# Shaping a minibinder against a fungal CCL2-like lectin

The target is a CCL2-like lectin domain-containing protein from the mushroom Coprinopsis cinerea. Its binding site here consists mostly of loops, with a short helical stretch.

Target sequence: MDSPATLSAGHYVIFNRVLSPRGEKLALTYPGRQRTPVTVSPLDGSSEQAWILRSYDSNSNTWSISPASSPNSQIGWGAGNVPVVLPPNNYVWTLTWTSAGYNIQDGKRTVSWSLNNATAGEEVSIGADATFSGRWVIEKV

Starting binder, 65 residues: NEAREARRFFRPLMKALGLDPERARSSRFRRKALQLYRHYKNGQIDLEDVVIGLLEVYAEEIARQ

The two are predicted to dock like this:
């Protein structure tokens, strides 16, 4: 299939369409504490790479994203244009399917999540739309 | 010059895919195409990914016109 049939609520890994220079899938990783930039690290099956997606509004395709280890918290828009885990406050993201993967955007679709460098430890950037480094695979676990 | 390399890489690919290079000349298109080329050259995406990405960027460019 060229795209997922339906994105449903559940537990997911989220990794970038661009591999690291070492050929590693770069998975969204919870740093273990709030207000700290979310990064990518090689996909390893750890609980820090498990995320809970909950639909907020299906008409706008907006979702909340929570670390599995802290399910009552949510990813919000941090200082310096990075995603950070915060106490719950209706933080939502638009998940738009493209032929290259999901584009993760703010509610108004003015900015996108991307990697400035596709390397382990890189902070996710919220900024101008990018090609494959601004596209994500969202796989149910 | 990496921009020239990328142009040399993409011109025959665009022709094979039926895409018109003359409709895709904006600086925005060129930067995104160069990024695809760099990632491909470094082994971080494969050729199928390049095709998918090129089609996406081209479609965005046409939609803006």
């Amino acid at each position: 299939m060229d795209s997922p049939a339906t994105l449903s609520a559940g537990h997911y890994v989220i990794f970038n369409r661009v591999l690291s220079p070492r050929g590693e899938k770069l998975a969204l990783t919870y740093p273990g504490r709030q207000r700290t930039p979310v990064t990518v690290s090689p996909l390893d099956g750890s609980s820090e790479q498990a995320w809970i997606l909950r639909s907020y509004d299906s008409n706008s395709n907006t979702w909340s994203i929570s670390p599995a280890s802290s399910p009552n918290s949510q990813i919000g828009w941090g200082a310096g244009n990075v995603p950070v885990v915060l106490p719950p406050n209706n933080y939502v993201w638009t998940l738009t399917w493209t032929s290259a993967g999901y584009n993760i955007q703010d509610g108004k679709r003015t900015v996108s999540w991307s990697l400035n460098n596709a390397t382990a430890g890189e902070e996710v950037s919220i900024g101008a739309d990018a090609t494959f480094s601004g596209r994500w695979v969202i796989e149910k676990v | 010059n990496e921009a020239r390399e990328a142009r040399r890489f993409f011109r025959p690919l665009m022709k094979a895919l039926g895409l018109d290079p003359e409709r895709a000349r904006s600086s925005r298109f060129r930067r995104k195409a160069l990024q695809l080329y760099r990632h491909y050259k470094n082994g971080q995406i494969d050729l199928e990914d390049v095709v998918i990405g090129l089609l996406e960027v081209y479609a965005e460019e046409i939609a803006r016109q």

All structures and outcomes here are computed rather than measured. The site includes target residues R17 to P21, A100, and D129 to R135. Each round makes replacements in the baseline, the best binder so far, and is compared with it.

## Across the binding face

Does predicted binding rise with K32L and D49E? Binder K32, in helix 2, rests against target T131, while D49, in helix 3, forms a salt bridge with target R17 and touches F132. No, it stays about level, and the baseline stands. L32 lies against target A130 and T131, and E49 preserves the bridge. Contacts gained and lost elsewhere may cancel.

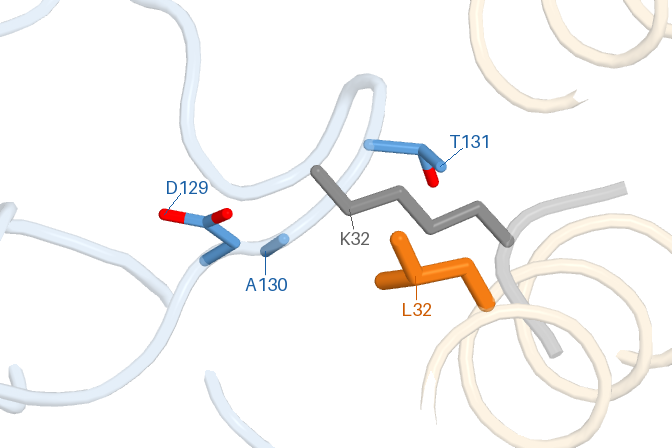
K32L beside target D129, A130 and T131, with the old side chain gray, the new one orange and target residues blue. In every panel, a dashed line is a polar contact in that particular model; the discussion ignores those that don't recur across predictions.

Should Q44W, D49I and E56L be avoided? The binder's loop residue Q44 lies along target V18 to P21 and hydrogen-bonds to the L19 backbone. D49 and E56, in helix 3, pair with target R17 and R135. Yes, predicted binding drops sharply, and no reliable complex emerges. Removing both acids while enlarging the loop residue leaves several possible causes.

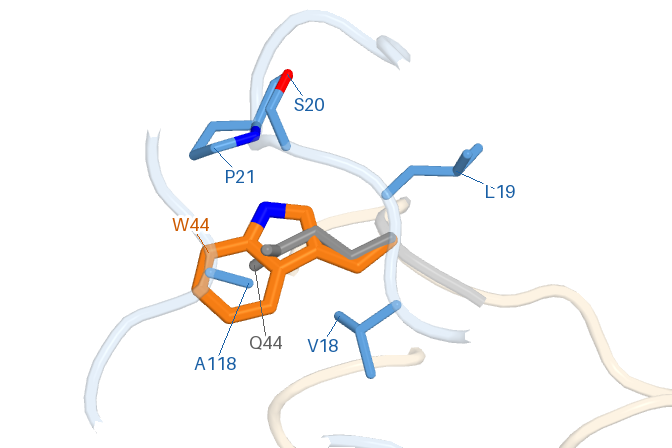
Q44W laid onto the earlier design's pose, near target V18 to P21.

Is a variant with I45W and D49L expected to bind worse than the baseline? Binder I45, in the loop, touches target V18, and D49 pairs with target R17. Yes, far worse, with its placement uncertain. Tryptophan may crowd the loop, and leucine cannot balance arginine's charge.

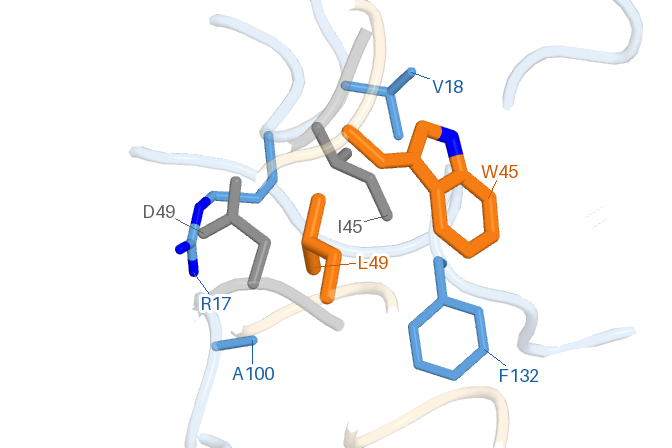
I45W and D49L near target R17, V18, A100 and F132.

## Helix 2 and the adjoining loop

Does predicted binding rise with H39W? Binder H39, in helix 2, rests on target V18. Yes, it rises greatly, and this becomes the baseline. W39 spans target V18, T131, F132 and S133, so its larger ring probably buries surface that histidine cannot reach. Binder R28 and R31 also gain salt bridges to target D129, although K32, Q35 and L36 lose contacts with target T131.

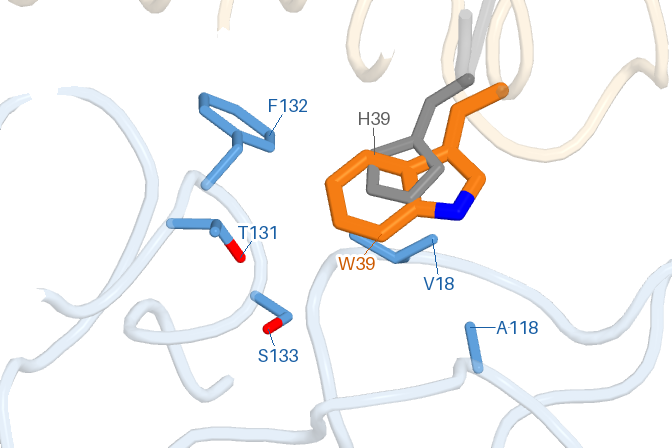
H39W among target V18, T131, F132 and S133.

Should Q44Y be avoided? Binder Q44 lies against target L19, S20 and P21, bonding to the L19 backbone through both its main chain and its side chain. Yes, predicted binding falls steeply, and no dependable pose remains. This lone replacement suggests that glutamine's slim shape and amide suit the target loop in a way a bulky ring does not.

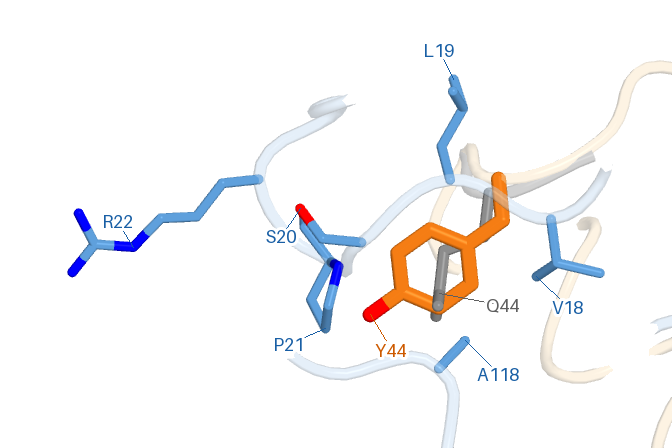
Q44Y laid onto the earlier design's pose, near target V18 to R22.

Would R28K with Q44L be predicted to bind worse than the baseline? Binder R28, in helix 2, pairs with target D129, and Q44 bonds to target L19. Yes, much worse, without a trustworthy pose. Lysine retains the positive charge, so suspicion falls more on leucine, whose side chain cannot hydrogen-bond.

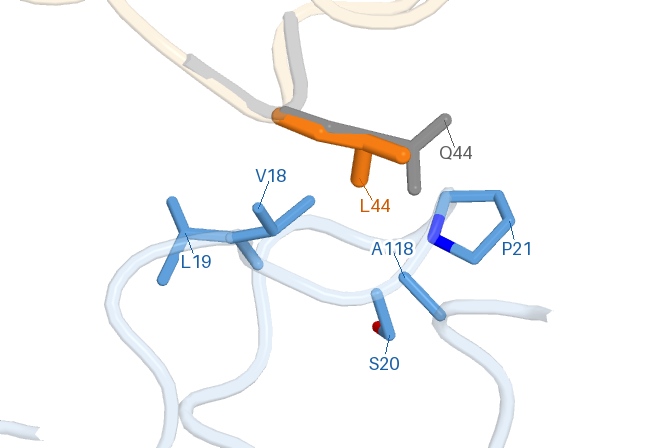
Q44L laid onto the earlier design's pose, near target V18 to P21.

## The charged contacts and their neighbors

Does modelled binding rise with Q44E, D49K and E56L? These binder positions hold target L19, R17 and R135, respectively. No, it falls a long way, and the binder finds no convincing position. Glutamate lacks glutamine's hydrogen-bond donor, lysine brings like charge toward arginine, and leucine cannot form a salt bridge. Any of these could contribute.

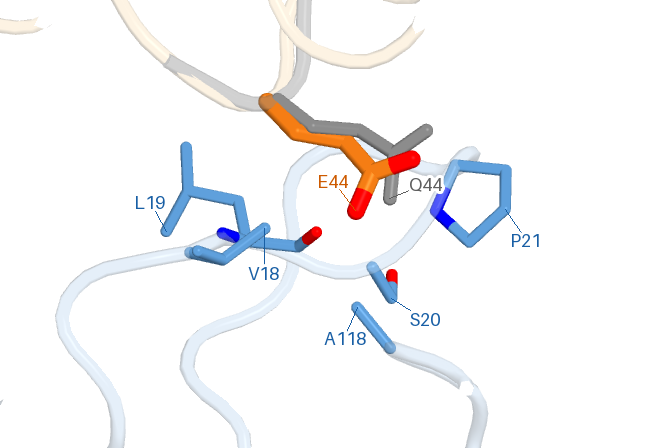
Q44E laid onto the earlier design's pose, near target V18 to P21.

Should K32W, N42G and E56W be avoided? Binder K32 now pairs with target D129 and bonds to the A130 backbone. N42, ending helix 2, grazes target P21, and E56 pairs with target R135. Yes, computed binding drops heavily, leaving the pose unresolved. Large rings may fit poorly in place of these charges, and glycine may loosen the helix.

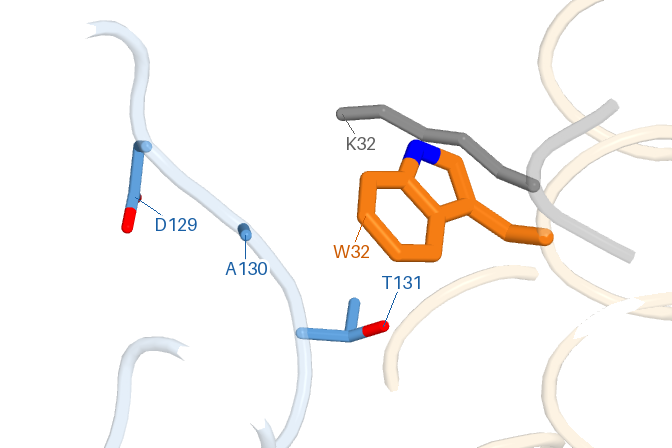
K32W near target D129, A130 and T131.

Is the R28Q and D49E variant expected to bind worse than the baseline? Binder R28 and D49 form salt bridges with target D129 and R17, respectively. No, about the same, so the baseline stays. Q28 hydrogen-bonds to target D129, while E49 keeps the bridge and the contact with target F132. Each replacement apparently preserves enough of the original chemistry.

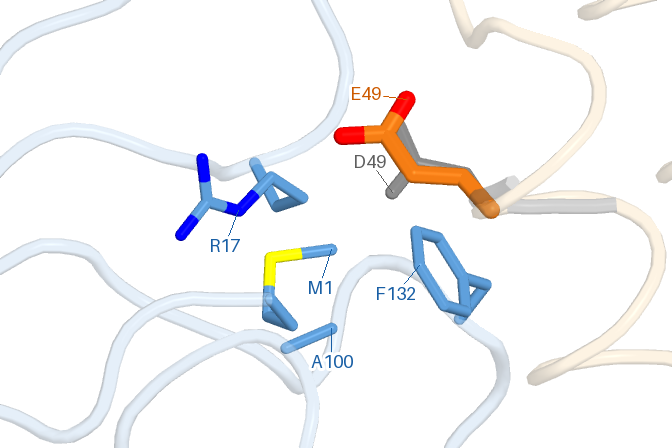
D49E near target R17, A100 and F132.

Does predicted binding rise with R28K and W39V? Binder R28 pairs with target D129, and W39 covers target V18 and T131 to S133. No, it falls sharply. V39 reaches only target V18, K28 makes no lasting contact, and binder R31 loses its bridge. Shrinking the tryptophan is a likely cause, though it is not tested alone.

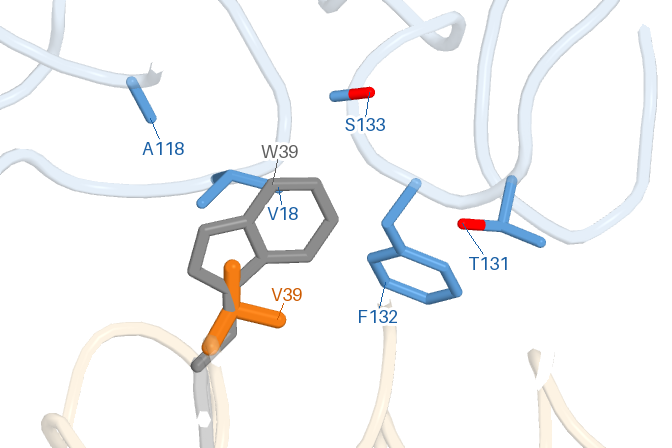
W39V near target V18, T131, F132 and S133.

Should R28N and D49G be avoided? Binder R28 pairs with target D129, while D49 meets target R17 and F132. Yes, predicted binding drops. N28 and G49 only brush those partners. Binder D46 picks up a bridge to target R17, which may soften the loss.

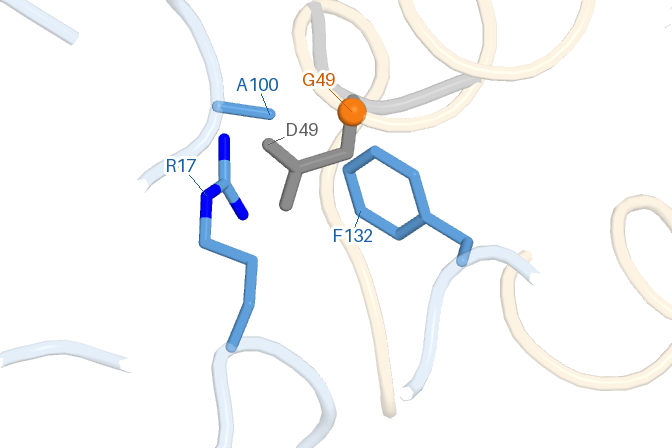
D49G near target R17, A100 and F132.

## The faces toward the target's loops and helix

Would L36I with G43R be expected to bind worse than the baseline? Binder L36, in helix 2, rests on target F132, and G43, in the loop, skims target L19. Yes, worse. Neither new residue holds a steady contact. Isoleucine branches closer to the backbone and may miss the ring, while arginine may restrict a turn that glycine allows.

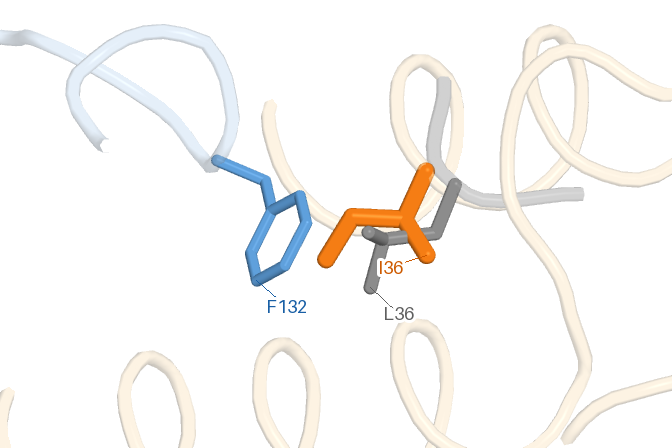
L36I beside target F132.

Does predicted binding rise with R31N, Q44Y and E56Q? Binder R31, in helix 2, pairs with target D129, Q44 bonds to target L19, and E56 pairs with target R135. No, it falls far, with no credible pose. Q44Y does this by itself, so the round says little about the other replacements.

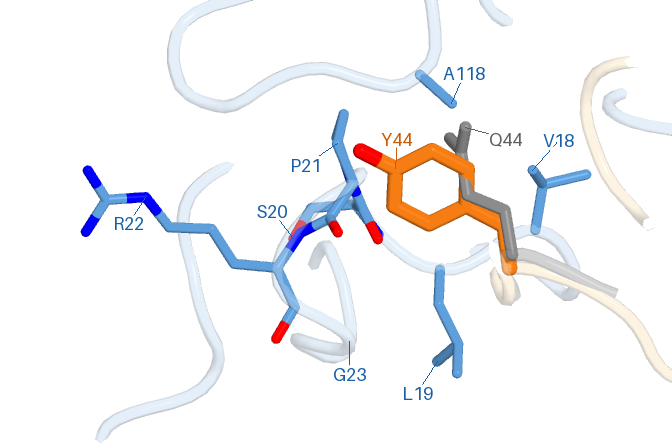
Q44Y laid onto the earlier design's pose, near target V18 to G23.

Should K32L, Q35K and W39K be avoided? In binder helix 2, K32 holds target D129 and A130, Q35 has no stable partner, and W39 covers the patch around target V18 and F132. As a set, yes: predicted binding drops steeply and the pose becomes uncertain. A flexible, charged lysine is probably a poor substitute for the broad ring.

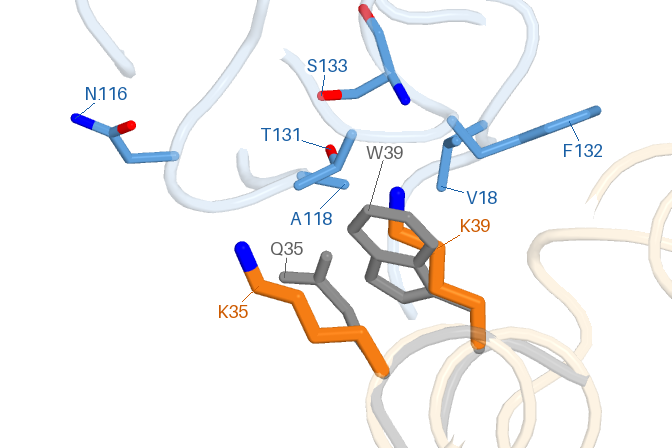
W39K and Q35K laid onto the earlier design's pose, near target V18 and T131 to S133.

Is the R30A and K32L variant expected to bind worse than the baseline? Binder R30, in helix 2, makes no steady target contact, while K32 bonds to target D129 and A130. No, it should bind better, and it becomes the baseline. L32 settles against target D129 and T131, binder Q35 regains its hydrogen bond to T131, and A30 stays clear. Leucine's packing may help, but K32L with D49E was neutral in the starting binder, so the gain could depend on A30 or W39.

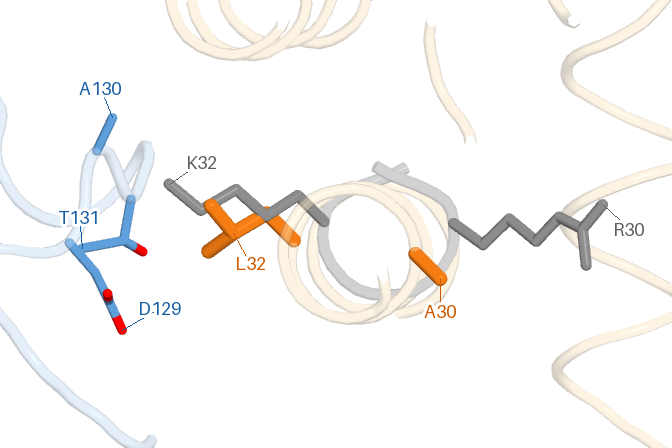
K32L and R30A, with target D129, A130 and T131.

Does predicted binding rise with S27A, E56D and E60D? Binder S27, in helix 2, has no regular partner. In helix 3, E56 pairs with target R135 and touches A130, which E60 only grazes. Yes, it rises, and all three carry forward. D56 keeps the bridge, D60 sits against target A130, and A27 makes no steady contact. Shorter acids may fit better, or alanine may stabilize the helix, but the contacts do not settle this.

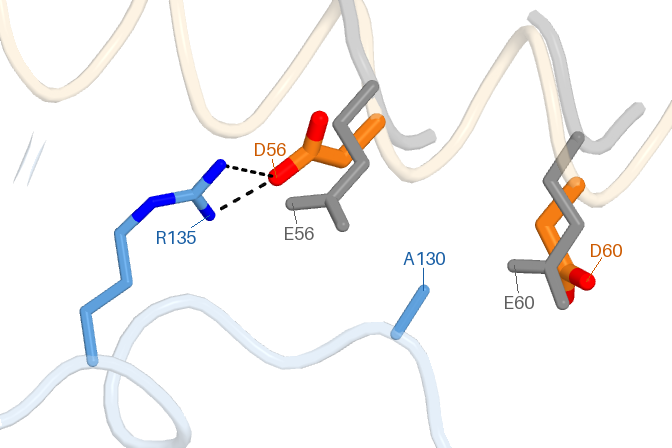
E56D and E60D near target A130 and R135.

Should Q35E and D49Y be avoided? Binder Q35 hydrogen-bonds to target T131, and D49 pairs with target R17 beside F132. Yes, predicted binding drops greatly. E35 keeps its bond and adds contact with target F132, while Y49 spreads across target R17, A100, F132 and R135. However, the bridges from binder positions 31 and 49 disappear, and the added packing apparently cannot compensate.

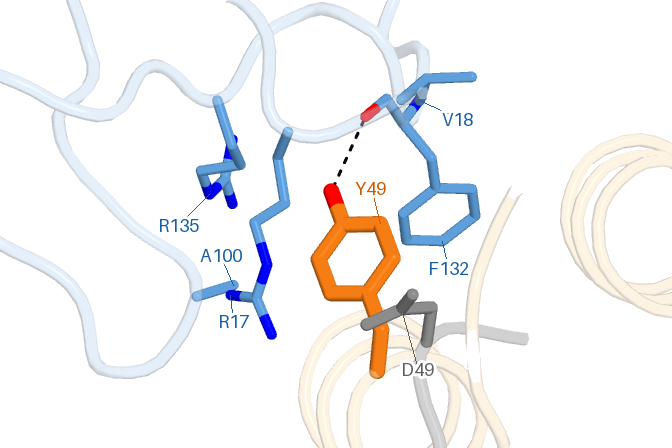
D49Y among target R17, V18, A100, F132 and R135.

## What this target wants from a binder

The best design carries S27A, R30A, K32L, H39W, E56D and E60D. It has a confidently modelled interface and is predicted to bind far better than the starting binder.

Final sequence: NEAREARRFFRPLMKALGLDPERARSARFARLALQLYRWYKNGQIDLEDVVIGLLDVYADEIARQ

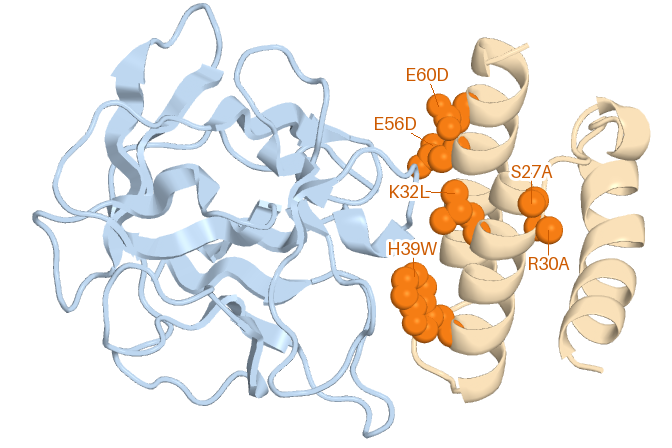
The whole final complex, with the target pale blue, the binder pale orange and side chains that differ from the start as orange spheres.

The predictions favor a large aromatic residue at binder position 39, where tryptophan covers target V18, F132 and S133 and gives the only isolated gain. Binder L36, I45 and I52 add nonpolar packing around target F132, while L32 and Q35 meet target T131.

They also favor glutamine at binder position 44, bonded to the backbone of target L19 and A118. Every variant replacing it loses a reliable pose, although only tyrosine is tested alone.

Around this center, the predictions favor complementary charges: aspartate or glutamate at binder position 49 for target R17, an acid at 56 for target R135, and arginine at 31 for target D129. They weigh against valine or lysine at 39 and against removing those acids, though this evidence comes from combined replacements. Extra packing that costs a salt bridge is unlikely to pay here.